Reshaping a minibinder against NapD

The starting design is a 91-residue minibinder that lays its first and fourth helices, and the loop before the first, against the strands of the chaperone NapD from Gammaproteobacteria.

The target sequence is: MPDCIQIASLLVHARPELLGAVKANLARLPHLELHQESPLGKLVVVLEAEQEEQILATLEAIHSLPGVLNAVLVYHETVEQPDAPQKPAADAPVGLAAGGTR

The binder starts as: NSKYKLSKKNRKRFEKALKVAKKIMKRVKKGDKKVKKILKKFVKKGSYSYIYGDPEIEELVEEYMDEEDGEKGLSKVAFGMFRTIIMFYLN

Modelled complex:
């Protein structure tokens, strides 16, 4: 599991007459949820991904969608996950040490 | 075809931020220009300290942020969601 997760939000402005197409194309992108929209073409989009490059690639894809006039990154946070695997350092879970392990 | 990737925890966090933002925006819709100026400054600067100047707005935001205090880093996300929603309503 990654040590961190990336969470970002954008305010997207689309041509109002293309809003339906923009929403359909946004729905095809990974790592993305559309959370608010207005008939004037404003959209709130939230991104959540394991790696920063996934956020950046999605941001570039949004900028390239037909009908998108602008996409502004409002915040981008790296959040440490309380990483799950508690390992008691069983040194070698016994099946690993060279020589005679169990 | 895309699936939602936002965790349910963060989705609920967004819903709470939206609820608080709607309460605050009622003041703006009633024509409270002072609150509108406070919110514009808050949005522009991105800092909680710019909510000063209206005790009701300060209390609502503080209560929301206190409820969202928890795991490290997550209160910054809650703050960012709130700011984004205010930007959406103001612009």
């Amino acid at each position: 599991m990654p040590d961190c997760i990336q969470i970002a939000s954008l305010l997207v402005h689309a041509r109002p007459e293309l809003l339906g197409a923009v929403k359909a194309n946004l729905a095809r992108l990974p790592h993305l949820e559309l959370h608010q929209e207005s008939p004037l073409g404003k959209l709130v989009v939230v991104l959540e991904a394991e790696q920063e490059e996934q956020i950046l690639a999605t941001l570039e894809a949004i900028h390239s969608l037909p009908g998108v006039l602008n996409a502004v990154l409002v915040y981008h946070e790296t959040v440490e996950q309380p990483d799950a695997p508690q390992k008691p350092a069983a040194d070698a879970p016994v099946g690993l040490a060279a020589g005679g392990t169990r | 075809n895309s699936k939602y990737k936002l965790s349910k925890k963060n989705r609920k966090r967004f819903e709470k931020a939206l609820k608080v933002a709607k309460k605050i925006m009622k003041r703006v819709k009633k024509g409270d220009k002072k609150v509108k100026k406070i919110l514009k400054k808050f949005v522009k600067k991105g800092s909680y300290s710019y909510i000063y100047g209206d005790p009701e707005i300060e209390e609502l935001v503080e209560e929301y942020m206190d409820e969202e205090d928890g795991e490290k880093g997550l209160s910054k996300v809650a703050f960012g969601m709130f700011r984004t929603i205010i930007m959406f309503y103001l612009n």

All structures and binding changes here come from computer prediction, not laboratory measurement.

The binder's Leu6 and Ser7 make backbone hydrogen bonds to NapD's Glu33 and Glu48. Its Phe14, Thr84 and Phe88 gather around the target's Val44, with Thr84 also hydrogen bonding to NapD's Ser9. Below, residues are the binder's unless assigned to the target.

Is Ile38→Lys harmful or helpful? Neither, according to the prediction. This second-helix position makes no lasting contact with NapD, whether hydrophobic or charged. The starting design remains the running best.

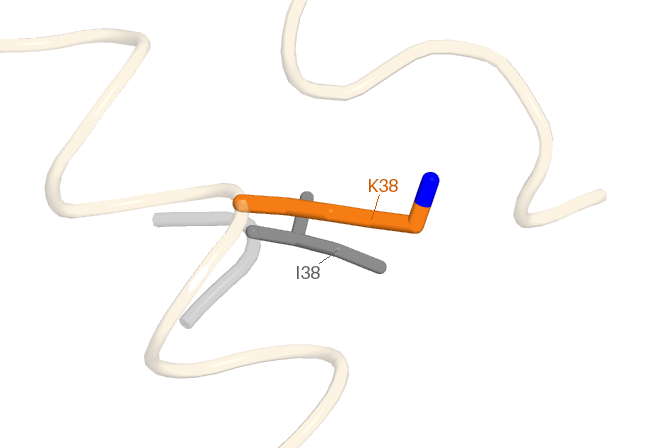
Ile38→Lys, with the old side chain gray and the new one orange; target residues, otherwise blue, are too distant to appear. Only one of the repeated predictions is pictured each time, with dashes for its possible hydrogen bonds; the text counts only contacts that most of the models share.

Is the Arg11→Asn variant predicted to bind less well than the running best? No, comparable binding is predicted. In the first helix, a salt bridge to NapD's Glu33 gives way to a hydrogen bond and packing with its His35, while Leu6 loses its backbone bond. The new contacts may offset those lost, and the substitution is not kept.

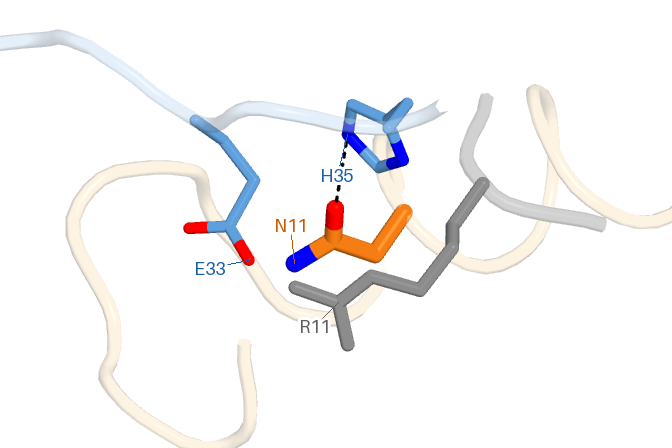
Arg11→Asn beside NapD's Glu33 and His35.

What is Ile51→Val likely to do to binding? It is predicted to enhance it. Neither version of this loop residue steadily touches NapD, but the binder repositions: Asn10 gains packing with the target's Ile7 and Lys76 a salt bridge to its Glu77, while Met81 eases off its Tyr75. The benefit therefore seems indirect. This variant becomes the running best.

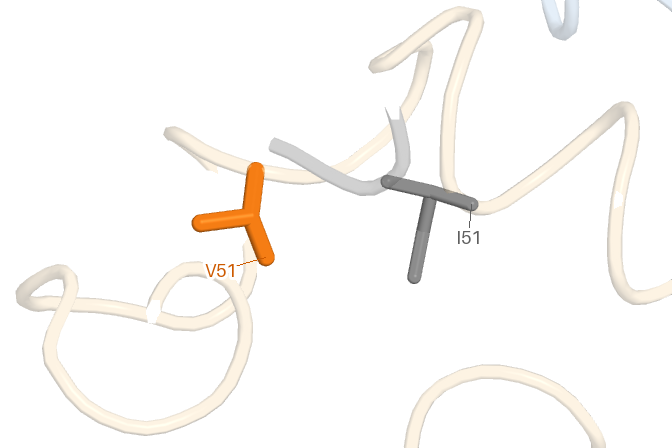
Ile51→Val, with the old binder overlaid on the new pose and no target residue nearby.

The Lys44→Glu variant and the running best are predicted to bind about equally: true or false? False; the variant is predicted to bind worse. This charge reversal in the second helix shifts the binder, and Val77 gains contact with NapD's Ile7. Neither lysine nor glutamate steadily meets the target, so the contacts leave the decline unexplained.

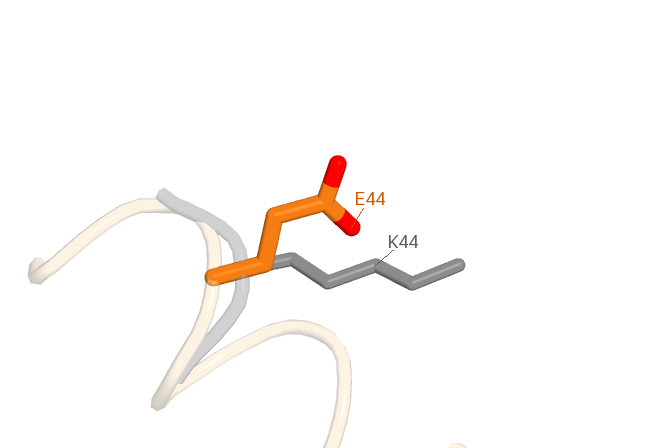
Lys44→Glu, with no target residue close enough to show.

How does binding shift, if at all, with Lys5→Asn, Arg13→Gln and Phe88→Tyr? Predicted binding shifts sharply downward. Lys5 reaches from the opening loop to hydrogen bond with the backbone of NapD's Ala27 and Leu29, lying along its His31, Leu32 and Glu33. The shorter asparagine only grazes the target, and Leu6 loses its backbone bond. Tyr88 preserves the phenylalanine's contacts, and Arg13 has little contact to lose. Losing lysine's reach is thus a plausible cause, though it is not tested alone.

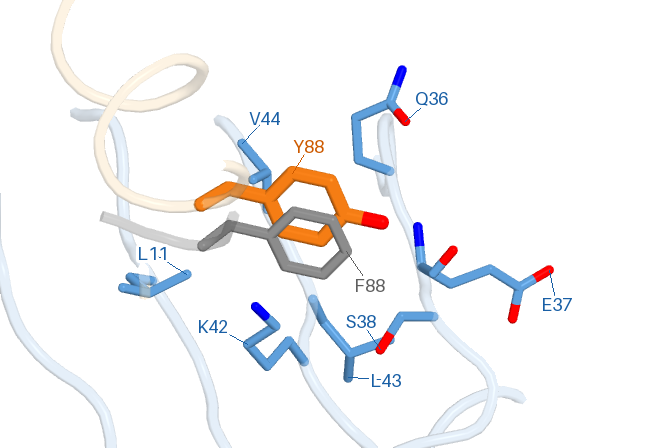
Phe88→Tyr among NapD's Leu11, Gln36, Glu37, Ser38, Lys42 and Val44.

Are Ser49→Gly, Arg83→Lys and Tyr89→Leu together harmful or helpful? Neither, as modelled. In the fourth helix, Lys83 rests against NapD's Val74, which arginine only brushes, while Leu89 gives up faint contacts with its Gln36 and Lys42. Loop position 49 stays unengaged, and the running best stands.

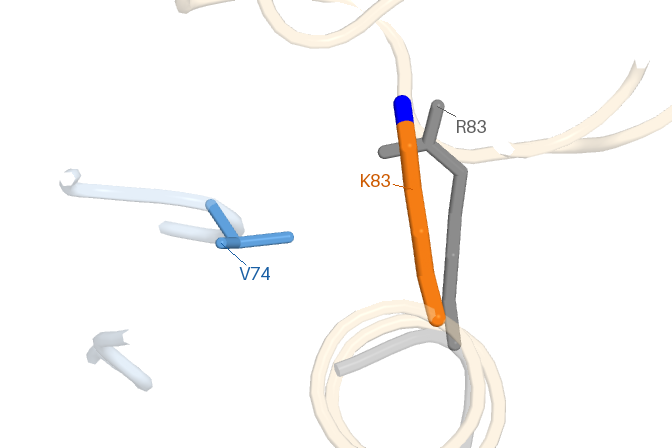
Arg83→Lys beside NapD's Val74.

Is the variant with Glu58→Arg and Val77→Leu expected to bind less well? Yes, its predicted binding is weaker. The larger leucine in the fourth helix presses more closely on NapD's Ile7, Tyr75 and Val79, but the binder moves and Lys76 loses its salt bridge. Position 58 has no lasting contact either way. The added packing may come at the price of a useful charge pair.

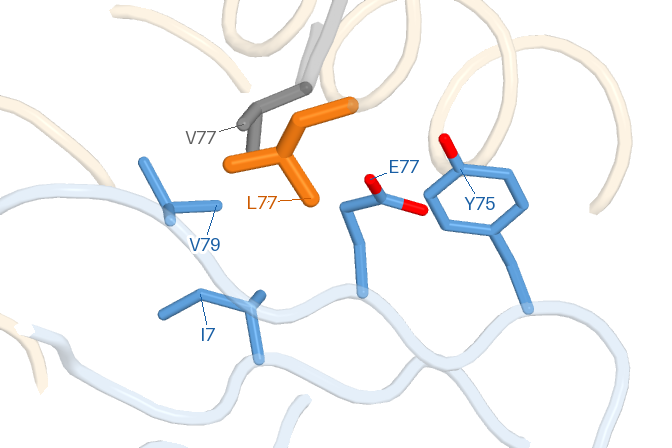
Val77→Leu near NapD's Ile7, Tyr75, Glu77 and Val79.

What are Tyr48→Lys, Gly80→Ile and Thr84→His likely to do? They greatly diminish predicted binding, and the variant cannot be placed reliably on NapD. In the running best, Gly80 lies close to the target's Ser9 and Tyr75, and Thr84 hydrogen bonds to that serine, while Tyr48 makes no steady contact. Bulkier residues on this face of the fourth helix may keep it from seating.

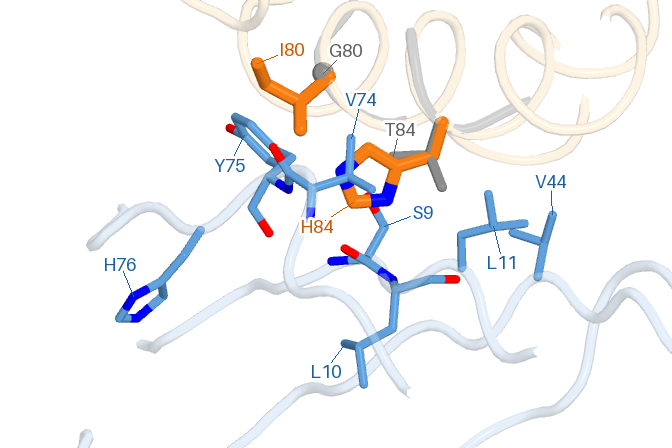
Thr84→His and Gly80→Ile overlaid on the earlier pose, near NapD's Ser9, Leu10, Val74 and Tyr75.

A variant with Leu6→Lys, Glu62→Leu and Thr84→Leu matches the running best: true or false? False; its computed binding is far worse, with no dependable bound arrangement. Lysine puts a charge where Leu6 covers NapD's hydrophobic Val46, and leucine lacks the hydroxyl that Thr84 offers its Ser9. Either could matter, and a contribution from position 62, off the interface, cannot be excluded.

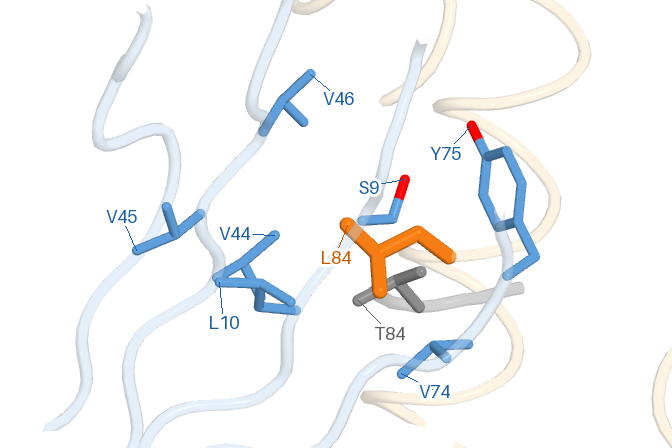
Thr84→Leu with NapD's Ser9, Leu10, Val44 and Val74.

Which way, if any, does binding move with Ser75→Leu? It moves steeply downward in the prediction. Neither residue holds a contact with NapD, yet the binder shifts and Ser7 loses a hydrogen bond to the target's Glu48. A small polar residue may help shape this loop just before the fourth helix, though the contacts do not establish that.

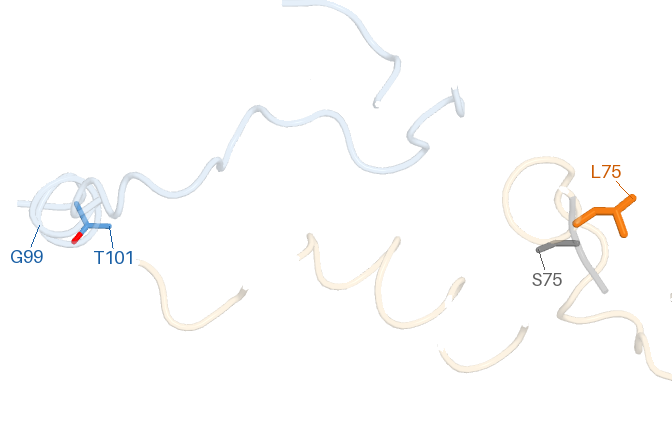
Ser75→Leu with NapD's Gly99 and Thr101.

Is combining Leu6→Glu, Arg11→Gln and Met81→Ala harmful or helpful? Very harmful, by the prediction, which yields no trustworthy placement. The substitutions remove Leu6's hydrophobic side chain, Arg11's salt bridge and Met81's light contacts. They also make the binder more negative beside NapD's Glu33 and Glu48, so repulsion is a reasonable suspect.

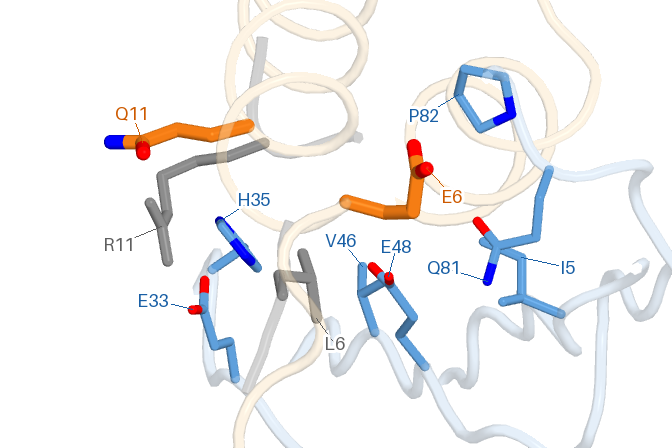
Leu6→Glu and Arg11→Gln overlaid on the earlier pose, near NapD's Glu33, His35, Val46 and Glu48.

Is the variant with Ser7→Ile and Glu71→Arg expected to bind less well? Yes, binding is predicted to weaken. The isoleucine keeps the backbone bond to NapD's Glu48 and adds packing with its His31 and Glu33, but cannot make serine's side-chain hydrogen bond. Leu6 also loses its backbone bond and its hold on the target's Val46. With position 71 out of contact, the rearranged opening loop seems the likelier cause.

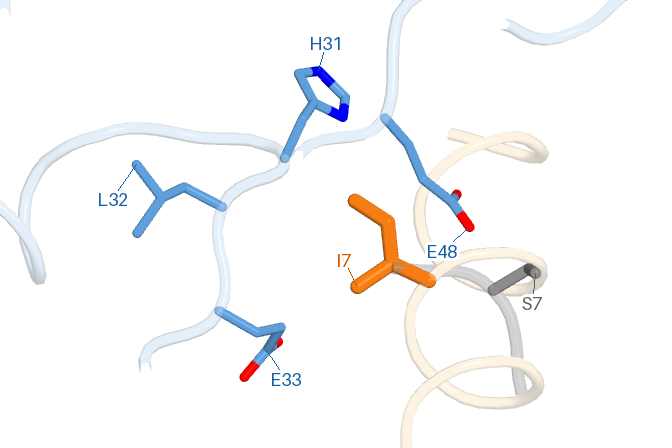
Ser7→Ile beside NapD's His31, Leu32, Glu33 and Glu48.

What is the likely effect of Glu62→Lys with Tyr89→Asn? A large drop in predicted binding. Position 62, in the third helix, stays clear of NapD, and Asn89 loses only glancing contacts with the target's Gln36 and Lys42. The binder shifts, but these contacts do not account for so large a loss.

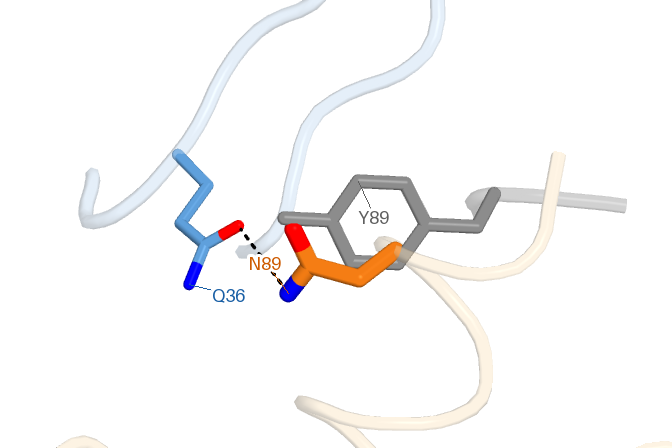
Tyr89→Asn near NapD's Gln36.

Lys9→Arg, Asn10→Gln and Tyr48→Ala leave predicted binding about equal: true or false? True, as computed. Gln10 still lies against NapD's Ile7 but lacks asparagine's hydrogen bond to its Glu48, suggesting that this bond is dispensable here. Position 9 only skims the target and position 48 stays unengaged. None is carried forward.

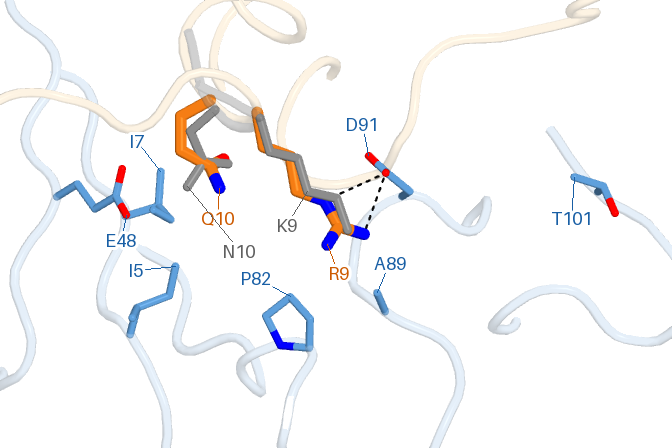
Lys9→Arg and Asn10→Gln near NapD's Ile5, Ile7, Glu48 and Pro82.

How does binding shift, if at all, with Ser49→Gly, Gly53→Tyr and Arg83→Lys? Predicted binding shifts upward. Gly49 now forms backbone-to-backbone hydrogen bonds with NapD's Leu73 and His76, while Tyr48, Val51 and Lys83 settle against its Leu73, Tyr75 and Val74, respectively. Glycine's flexibility may let the loop align with this strand. Yet Gly49 and Lys83 bring no gain in the earlier variant with Leu89, so adding Tyr53, which has no steady contact, or retaining Tyr89 apparently matters too. All three substitutions enter the running best.

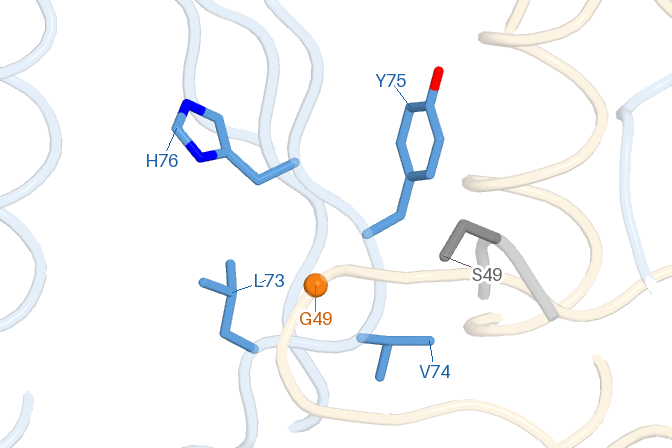
Ser49→Gly along NapD's Leu73 to His76, with the old binder overlaid on the new pose.

Does binding survive Phe42→Trp and Tyr48→Arg intact? Yes, and it is predicted to improve. Arg48 lies against NapD's Leu73 as tyrosine does, presumably using its long hydrocarbon stem, while Trp42 stays off the interface in the second helix. Elsewhere, Lys5 gains hydrogen bonds to the target's Leu29 and Glu33, and Val77 loses packing. The effect may be indirect and cannot be assigned to either substitution. Both are kept.

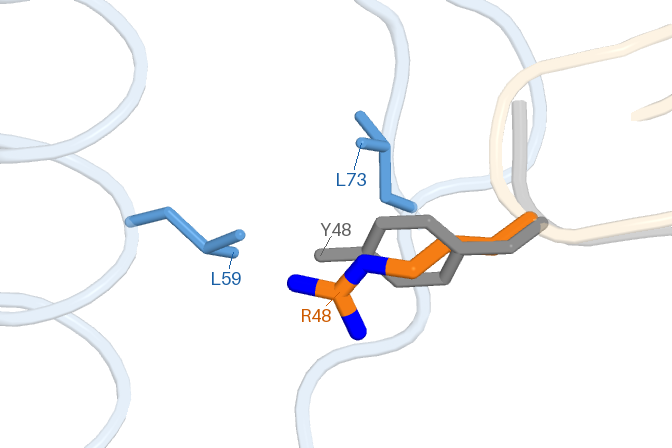
Tyr48→Arg near NapD's Leu59 and Leu73.

Are Leu6→Phe, Val51→Thr and Phe88→Trp harmful or helpful? Harmful, as modelled. Phe6 retains packing with NapD's Glu48 but loses its Glu33 and Val46, and Lys5 lets go of the target's Ala27 and Leu29. The more polar Thr51 scarcely reaches NapD's Tyr75. Trp88 still occupies phenylalanine's site, so the loosened loops look more responsible.

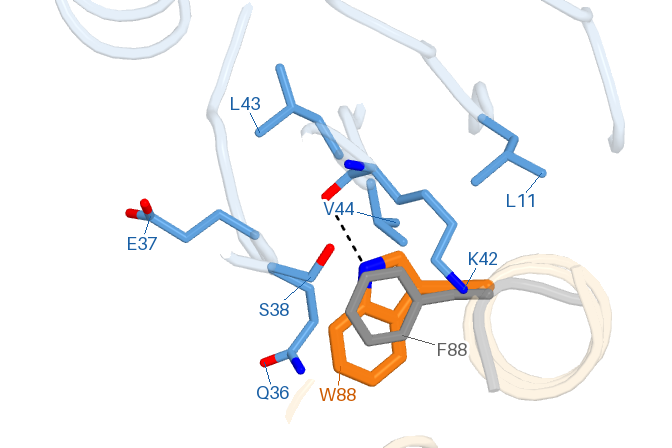
Phe88→Trp near NapD's Leu11, Lys42, Leu43 and Val44, with the old binder overlaid on the new pose.

Is Lys76→His with Phe88→Trp expected to weaken binding? No, comparable binding is expected. His76 replaces the salt bridge to NapD's Glu77 with a hydrogen bond. Trp88 keeps the existing contacts, adding the target's Leu43 and another hydrogen bond to its Lys42 backbone. Both may be tolerated, or their effects may cancel; neither is adopted.

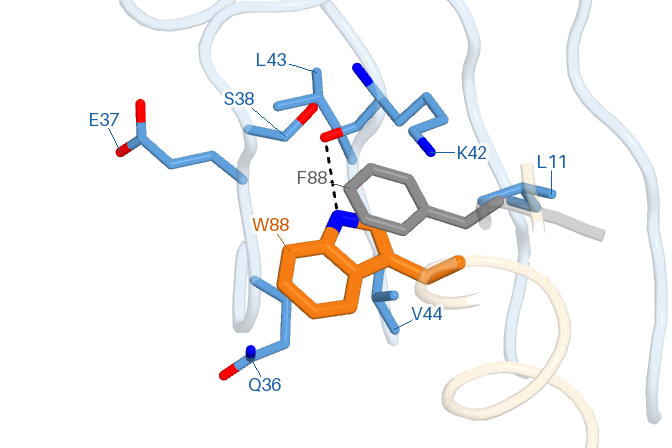
Phe88→Trp among NapD's Leu11, Gln36, Lys42, Leu43 and Val44.

The best design overall carries Phe42→Trp, Tyr48→Arg, Ser49→Gly, Ile51→Val, Gly53→Tyr and Arg83→Lys. It is predicted to bind far better than the start, with a confidently modelled interface.

Its sequence is: NSKYKLSKKNRKRFEKALKVAKKIMKRVKKGDKKVKKILKKWVKKGSRGYVYYDPEIEELVEEYMDEEDGEKGLSKVAFGMFKTIIMFYLN

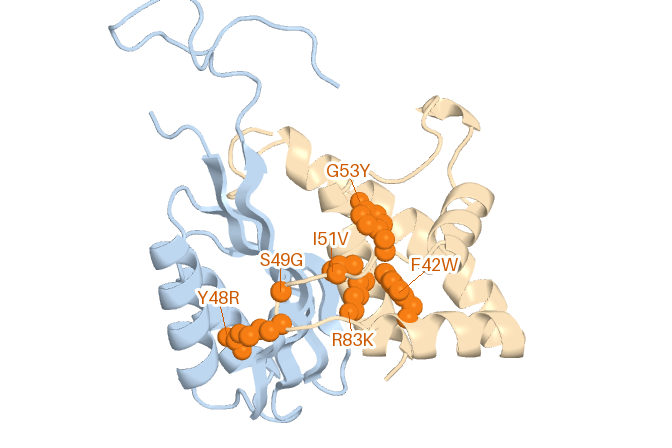
The final complex, with NapD pale blue, the binder pale orange and the substituted side chains as orange spheres.

The predictions favor a binder that combines backbone hydrogen bonds from its loops with helices covering NapD's strands. In the opening loop, that means a long lysine at 5, a leucine at 6 over the target's Val46, and a small hydrogen-bonding serine at 7 beside its Glu48. On the helices, they favor aromatic residues at 14 and 88 around NapD's Val44, a compact threonine at 84 for its Ser9, and a positive or hydrogen-bonding partner at 76 for its Glu77. In a suitable context, Gly49 and Val51 extend the interface along the target's Leu73 to His76.

They disfavor charge or an aromatic ring at 6, bulk at 80 and 84, and packing gained at the expense of polar bonds, although those lessons come from combined substitutions. Leucine at 75 and glutamate at 44 each lower predicted binding alone, so even positions without steady target contact need care.